Substitutions in a minibinder against a Kineococcus MarR family regulator

The binder covers a largely helical surface of this MarR family transcriptional regulator, together with an adjoining loop. Hydrophobic side chains on this surface are interspersed with arginines.

Target sequence: MTTAPETAPTARPGAAELPGARSEADVIAVDPVTGSELGRLTLQAGLKVISVLDAAAGEVGLLASDLRALYLLQVVGSQNAGELAKRMFVPQSCVTLIADRLQKRDLLSRARDPRDGRRVVLTITAEGRGVLEAAAVLVRAELRSFFAPLSAAHAQELAVLLGRVVVPGSGEEHAAPPA

Starting binder, 65 residues in three helices: MTLFEEMLEYLKENEPELYKIMKDFEKNFKEYYKENFDDDDEELYDELLNEFANAFYTAYEIIKL

Backbone model:
Amino acid sequence: MTTAPETAPTARPGAAELPGARSEADVIAVDPVTGSELGRLTLQAGLKVISVLDAAAGEVGLLASDLRALYLLQVVGSQNAGELAKRMFVPQSCVTLIADRLQKRDLLSRARDPRDGRRVVLTITAEGRGVLEAAAVLVRAELRSFFAPLSAAHAQELAVLLGRVVVPGSGEEHAAPPA
Amino acid sequence: MTLFEEMLEYLKENEPELYKIMKDFEKNFKEYYKENFDDDDEELYDELLNEFANAFYTAYEIIKL
């Protein structure tokens, strides 16, 4: 039992074929893709996506966590370090280090909370929004490049198939229409 | 409540597919930790669990850009 070896389609007709190809075993069954092979490919793809995201942050001089903090300040709004730490699920000391790095580049500002002068509010700056936008462009471009070998139809099918694997029952989107 | 437990509560409400994945990760990490670390150090366990989960979750949030 075998699958067609997609990795060696350059094996041409004639004499220059892989072992087990048409020349010796003209009826060799194509091995199905094993669960281990699917697992390996899926893991490699996921690790590459993470690498792409880390690289995009690095291109704008940030750690991924720094970029996440800027994103949250933009979408949630200004907040103190404790509130940001809670939303990021990290210790507050981690947010303090992030805020220090970002402030040195003028990507966020600190101001006293008008309601409580002892609290410091973190706010993304115009420069921070610019860096966040640059990072967003890079993320989208790199993901597009990573998936470019797939046609739109194959990418859509891949999304459906992966959804079935990671969320059992998600394949019910293809359930037969109600009678 | 630990930081990881707060993450799970958030994910249950907002990212139910990721919530299920993180629950599976927690189960597997608990077994790994018991085999490789001192089971009595709950603070280290909580810290390591949250660090690994957050590395992954950071990627999930950045991909939304």
């Amino acid at each position: 039992m075998t699958t067609a070896p997609e990795t060696a389609p350059t094996a041409r007709p004639g004499a220059a074929e892989l072992p087990g190809a048409r020349s010796e075993a003209d009826v060799i069954a194509v091995d199905p893709v094993t669960g281990s092979e699917l697992g390996r490919l899926t893991l490699q793809a996921g690790l590459k996506v993470i690498s792409v995201l880390d690289a995009a942050a690095g291109e704008v001089g940030l750690l991924a966590s720094d970029l996440r903090a800027l994103y949250l300040l933009q979408v949630v709004g200004s907040q103190n370090a404790g509130e940001l730490a809670k939303r990021m699920f990290v210790p507050q000391s981690c947010v303090t280090l992030i805020a220090d790095r970002l402030q040195k580049r003028d990507l966020l500002s600190r101001a006293r909370d008008p309601r409580d002068g002892r609290r410091v509010v973190l706010t993304i700056t115009a420069e921070g929004r610019g860096v966040l936008e640059a990072a967003a462009v890079l993320v989208r471009a790199e993901l597009r490049s990573f998936f470019a070998p797939l046609s739109a139809a194959h990418a859509q099918e891949l999304a459906v198939l992966l959804g079935r694997v990671v969320v059992p029952g998600s394949g019910e989107e293809h359930a037969a229409p109600p009678a | 409540m630990t930081l990881f437990e707060e993450m799970l509560e958030y994910l249950k409400e907002n990212e139910p597919e990721l919530y299920k994945i993180m629950k599976d990760f927690e189960k597997n990490f608990k077994e790994y930790y018991k085999e490789n670390f001192d089971d009595d150090d709950e603070e280290l366990y909580d810290e390591l669990l949250n660090e690994f989960a957050n590395a992954f979750y950071t990627a999930y949030e950045i991909i939304k850009l």

All structures and outcomes here come from computational prediction rather than measurement, and real binding may differ. Each mutant is made from, and compared with, the baseline, meaning the best design so far. Substitutions always refer to the binder.

The first mutant is D24L/L65M. Binder Asp24, in helix 2, has no stable contact, while the terminal Leu65 lies against target Tyr71, Leu132 and Ala136 and hydrogen-bonds through its backbone to Arg140. The modelled interface improves, and both substitutions are kept. Met65 retains these contacts and also reaches target Leu67 and Ala135, whereas Leu24 finds no lasting partner. The longer, flexible methionine may fit this hydrophobic pocket better, although neither change is tested alone.

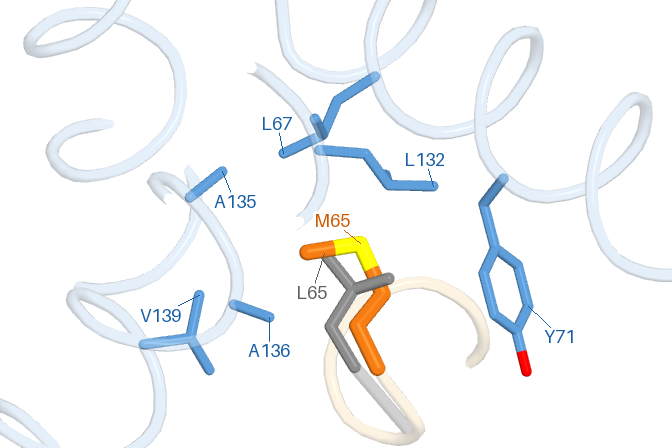
L65M, with the old side chain in gray, the new one in orange and target residues, including Leu67, Tyr71, Leu132 and Ala135, in blue. These views use one predicted model apiece and draw its polar contacts as dashes; only those that persist from model to model count as bonds in the text.

T58Y/K64W/M65Y alters the end of helix 3. Binder Thr58 touches target Ala64 and hydrogen-bonds to Arg68, Lys64 grazes target Tyr71, and Met65 occupies the pocket just described. The modelled interface deteriorates sharply. No reliable placement of the binder emerges, so its contacts are unknown. Three large aromatic side chains may be more than this region can accommodate.

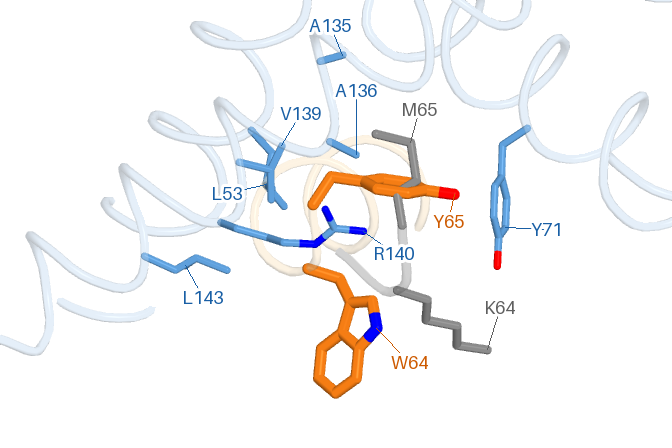
K64W and M65Y, superimposed on the earlier pose, near target Tyr71, Ala136, Arg140 and Leu143.

In L3R/N28G/A55K, the replaced Leu3 of helix 1 rests on the target loop at Phe89, Val90 and Pro91, while binder Asn28 and Ala55 have no persistent contacts. The modelled interface improves, and this mutant becomes the baseline. Arg3 keeps the loop contacts and Gly28 brushes target Leu43. Lys55 lies along target Ile50 and Ala64 and forms a salt bridge with Asp54, a plausible source of the gain.

The binder also shifts, bringing its Lys20, Phe25 and Tyr32 onto target Val166, Ile50 and Leu43, respectively. In exchange, binder Tyr10 leaves target Arg87, and binder Asn54 and Tyr57 lose interactions with Phe89.

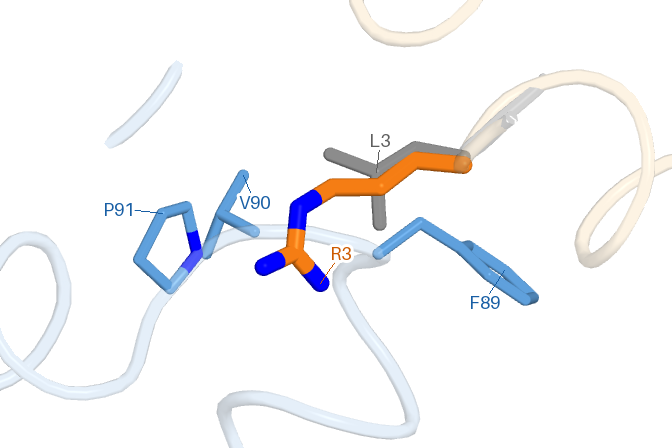
L3R beside target Phe89, Val90 and Pro91, with the old binder superimposed on the new pose.

E61H replaces a helix 3 glutamate that now leans on target Tyr71. The modelled interface deteriorates. His61 adds a hydrogen bond to that tyrosine and binder Asn54 meets target Arg68, but binder Phe56 loses target Val49. Removing a negative charge near Arg68 may cost more than the hydrogen bond returns.

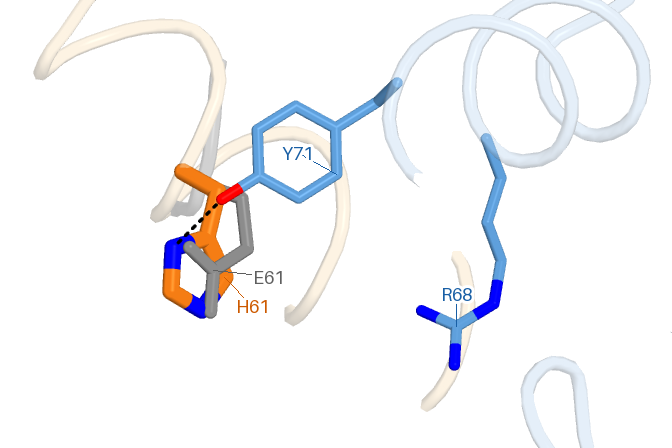
E61H with target Arg68 and Tyr71.

L24N/F56N/A59M changes three nonpolar residues. Binder Leu24 skims target Val165 and Val166, Phe56 covers Gly46, Val49 and Ile50, and Ala59 sits against Leu53. Here the modelled interface deteriorates. Asn24 hydrogen-bonds to the backbone of target Val166 and Met59 touches Val52 and Leu53, but Asn56 holds no contact. Binder Lys20, Phe25 and Phe52 also lose packing. A small polar residue at 56 is probably a poor cover for this hydrophobic patch, though its effect is not isolated.

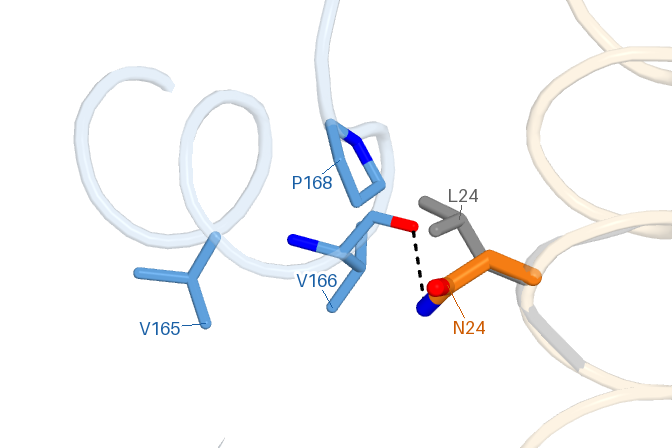
L24N near target Val165, Val166 and Pro168, with the old binder superimposed on the new pose.

Y57M exchanges the helix 3 tyrosine that lies against target Arg68. A large deterioration of the modelled interface follows. Met57 still touches Arg68 and also reaches Phe89, so the contacts alone do not account for the loss. A flat aromatic ring may support the arginine better than a flexible chain does.

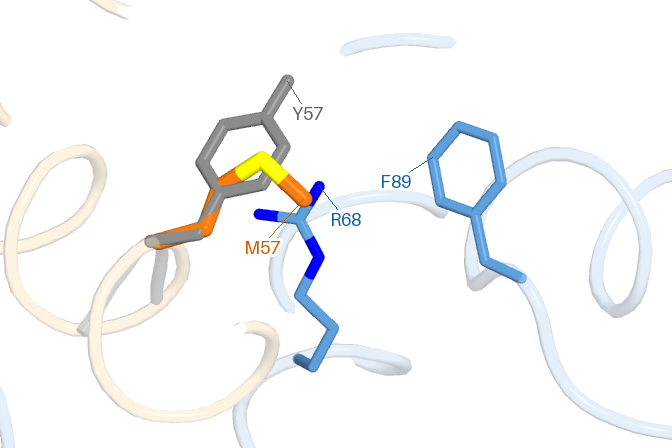
Y57M with target Arg68 and Phe89.

Binder Tyr32, in helix 2, spans target Leu43 and Leu47. With Y32I, the modelled interface deteriorates. Ile32 reaches only Leu43, and binder Phe25 and Phe56 lose target Ile50 and Val49, respectively. The shorter, branched side chain seems to leave this hydrophobic surface less well covered.

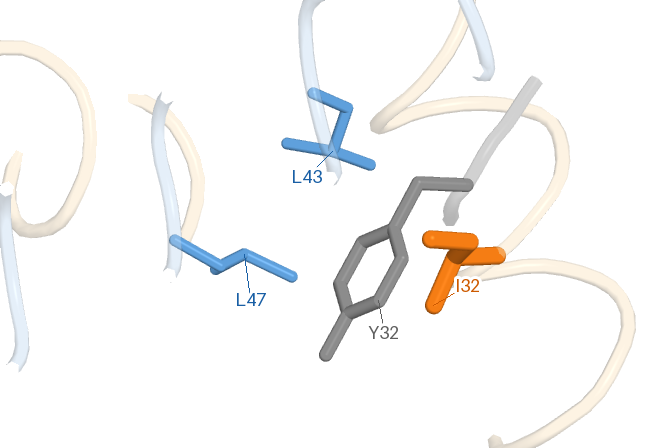
Y32I with target Leu43 and Leu47.

K55Q replaces the lysine that pairs with target Asp54 and lies along Ile50 and Ala64. The modelled interface deteriorates. Gln55 makes no lasting contact, and the binder shifts, regaining its earlier interactions with target Arg87 and Phe89 while giving up those made by its Lys20, Phe25 and Tyr32. This reversal by a single substitution suggests that Lys55 holds the binder in the newer pose, probably through its charge and reach.

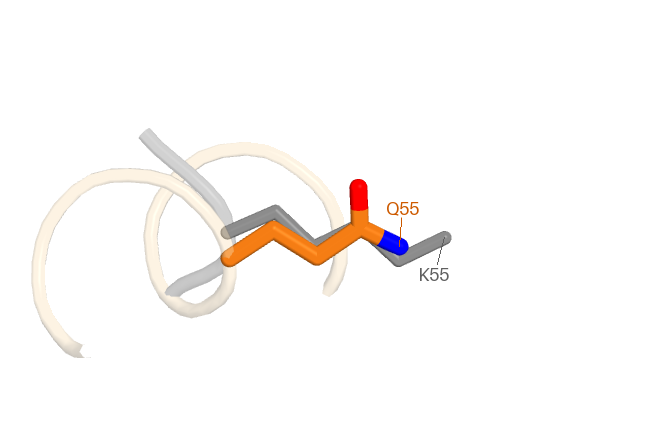
K55Q, with the old binder superimposed on the new pose and no target residue near enough to draw.

I63A shortens a residue near the end of helix 3 that contacts target Leu143. The modelled interface improves, and Ala63 is carried forward. The alanine only grazes target Val139, Arg140 and Leu143, but farther away binder Lys20 gains a hydrogen bond to the backbone of target Gly163, and binder Glu35 forms a salt bridge with target Arg40. Less bulk here may let the whole binder settle more favorably.

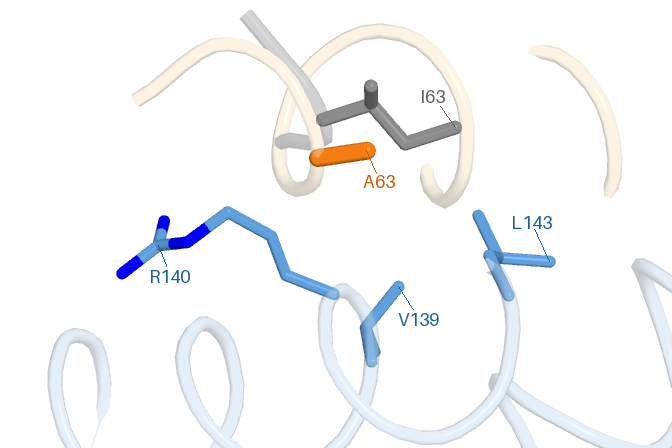
I63A with target Val139, Arg140 and Leu143.

E6K/E61H/M65L involves binder Glu6, on target Phe89, Glu61, on Tyr71, and the terminal Met65. The modelled interface deteriorates markedly. Lys6 stays on Phe89 and His61 hydrogen-bonds to Tyr71, while Leu65 remains in the pocket without the backbone bond to Arg140. Despite some new packing elsewhere, binder Lys20 and Asn54 lose their hydrogen bonds to the backbones of target Gly163 and Met88. These losses, and the more positive charge facing an arginine-bearing surface, may all contribute.

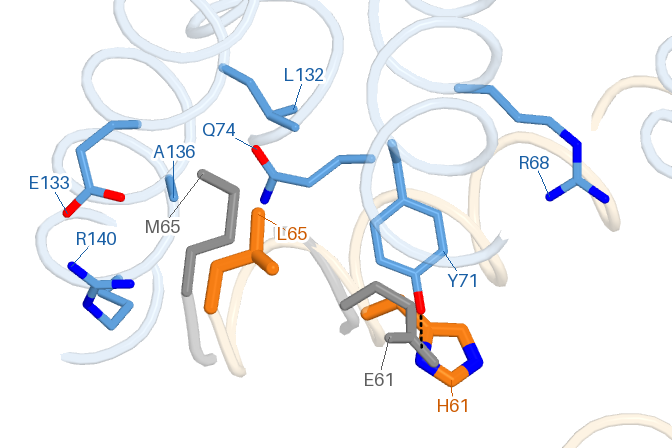
E61H and M65L among target Arg68, Tyr71, Leu132, Ala136 and Arg140.

Y57M is next made in the Ala63 baseline, where binder Tyr57 still rests on target Arg68. The modelled interface again deteriorates sharply. Met57 hardly reaches Arg68, which now lies close to the like-charged binder Arg3. Arg3 also leaves target Val90 and Pro91, and binder Met7 leaves Phe89, although helices 2 and 3 gain some packing. The similar outcome in both backgrounds supports a need for the tyrosine.

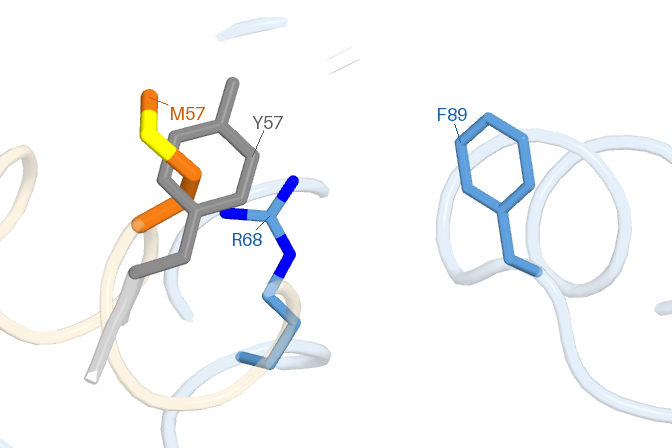
Y57M in the Ala63 background, with target Arg68 and Phe89.

E61H is likewise repeated in this baseline, whose Glu61 contacts target Tyr71. The modelled interface deteriorates here too. The histidine's hydrogen bond to Tyr71 returns, and binder Leu24, Asn54 and Ile62 gain packing, but the bond from binder Lys20 to target Gly163 disappears. Added contacts again appear not to compensate for the glutamate.

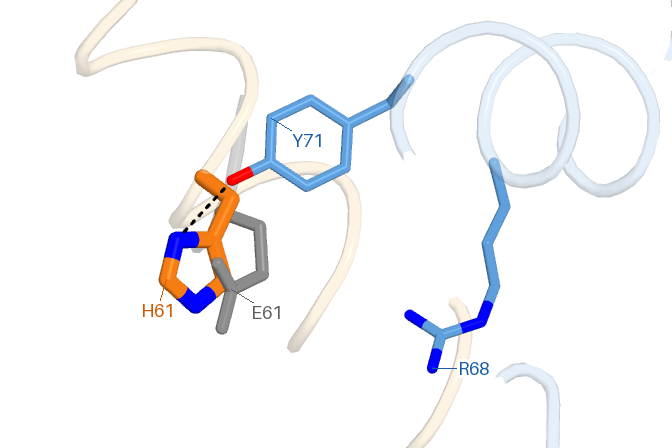
E61H in the Ala63 background, with target Arg68 and Tyr71.

F29Y/N54Q/Y57F makes three conservative changes. Binder Phe29 touches target Leu43, Asn54 hydrogen-bonds to the Met88 backbone, and Tyr57 lies on Arg68. The deterioration of the modelled interface is large. All these contacts survive, and Gln54 adds a hydrogen bond to Arg68 and contact with Phe89, so the local interactions offer little explanation. Elsewhere, binder Phe52 gains packing, while Lys20 loses target Gly163 and Phe25 loses Ile50. The tyrosine hydroxyl at 57 may matter, but the other substitutions could equally be responsible.

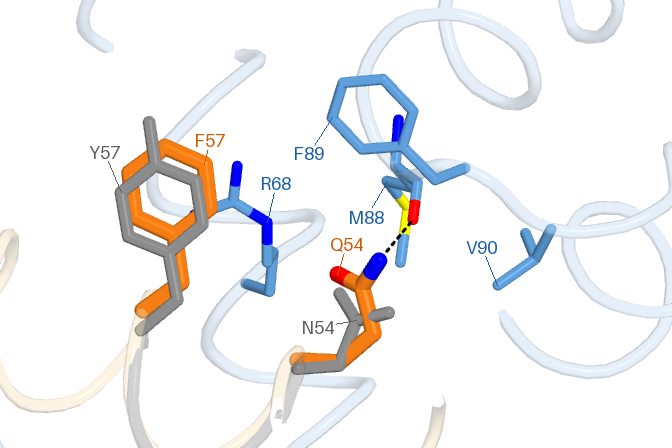
N54Q and Y57F with target Arg68, Met88, Phe89 and Val90.

In K12N/E35W/M65I, the original Lys12 brushes target Ser170 and Gly171, Glu35 pairs with Arg40, and Met65 fills the terminal pocket. The modelled interface deteriorates. Neither Asn12 nor Trp35 keeps a stable contact. Ile65 touches target Tyr71, Leu132 and Ala136 but lacks the backbone bond to Arg140, and binder Ile62 loses target Val139. The missing salt bridge and the altered terminus are both plausible causes.

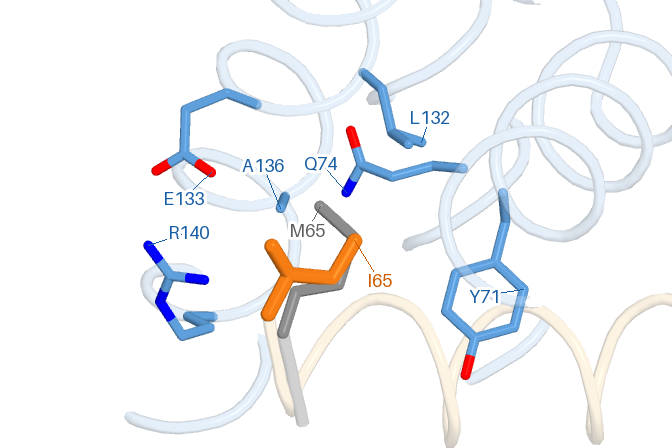
M65I with target Tyr71, Leu132, Ala136 and Arg140.

D39P falls in the loop between binder helices 2 and 3, where Asp39 has no regular partner on the target. The modelled interface is essentially unchanged, and the baseline stands. Pro39 is also free of stable contacts. Binder Thr58 gains a hydrogen bond to target Arg68 and Ile62 meets Tyr71, perhaps offsetting the lost bond from binder Asn54 to target Met88.

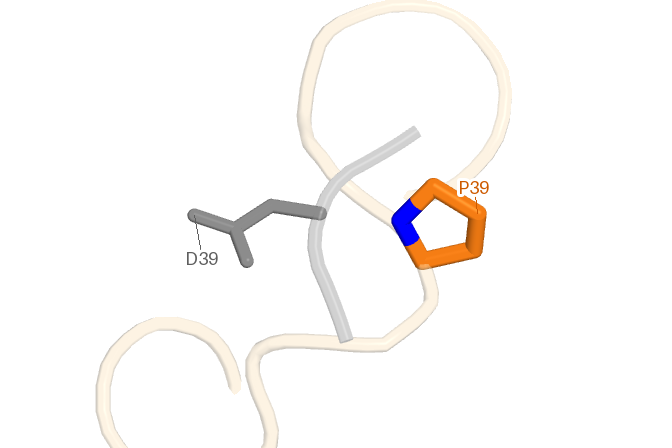
D39P, with the old binder superimposed on the new pose and no target residue within drawing range.

R3A/E9R/A63I replaces binder Arg3, on target Phe89, Val90 and Pro91, Glu9, which has no lasting contact, and Ala63, which skims Val139, Arg140 and Leu143. The modelled interface deteriorates substantially. Ala3 reaches only Phe89, and Arg9 finds no partner. Ile63 returns to target Leu143, and binder Lys20 loses its bond to Gly163, undoing part of what I63A brought. Reduced coverage of the loop probably adds to the cost.

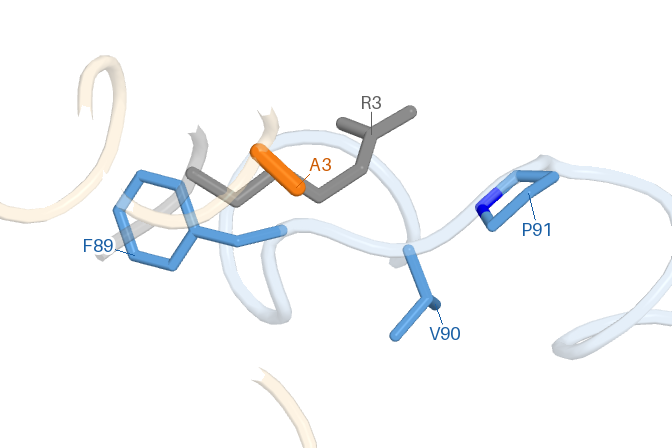
R3A with target Phe89, Val90 and Pro91.

E9Y changes only the uncontacted Glu9 of helix 1. The modelled interface stays about the same, and the substitution is not retained. Tyr9 makes no persistent contact either, consistent with a position outside the interface.

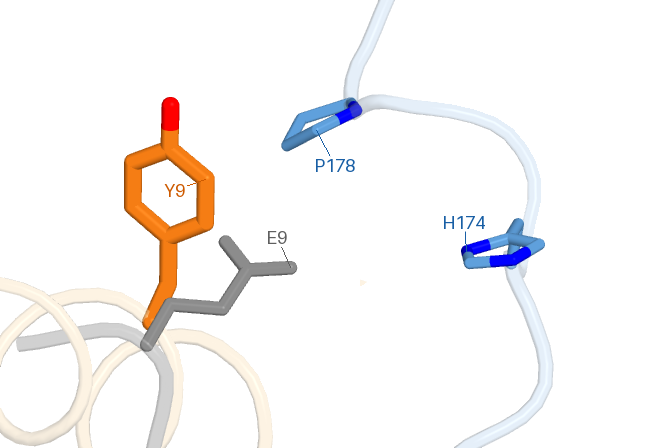
E9Y with target His174 and Pro178.

The best design overall carries L3R/D24L/N28G/A55K/I63A/L65M. Its interface is confidently predicted and greatly improved over that of the starting binder.

Final sequence: MTRFEEMLEYLKENEPELYKIMKLFEKGFKEYYKENFDDDDEELYDELLNEFANKFYTAYEIAKM

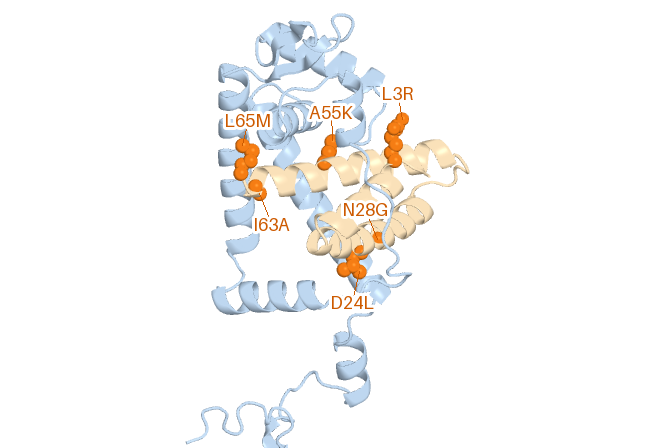
The final complex, with the target in pale blue, the binder in pale orange and side chains that differ from the start as orange spheres.

For this target, the predictions favor broad hydrophobic coverage of the helix running from Leu38 to Leu53, supplied by binder Leu24 and the aromatic residues at 25, 29, 32, 52 and 56. They favor a lysine at 55 to pair with target Asp54, tyrosine at 57 against Arg68, and glutamate at 61 beside Tyr71. Binder position 63 is best kept small, an arrangement in which Lys20 and Glu35 reach target Gly163 and Arg40. Binder Ile62 and Met65 suit the hydrophobic pocket around target Leu132 and Ala136, and a long side chain at 3 covers the Phe89 loop, though the evidence for these comes from contacts and combined mutants.

The predictions argue against isoleucine at binder positions 32 and 63, glutamine at 55, methionine at 57 and histidine at 61, and less specifically against crowding the end of helix 3 with aromatic residues. Positions 9 and 39 tolerate the single changes tried. An added hydrogen bond is not enough by itself to improve the modelled interface, and each substitution is best judged together with its effects on distant contacts.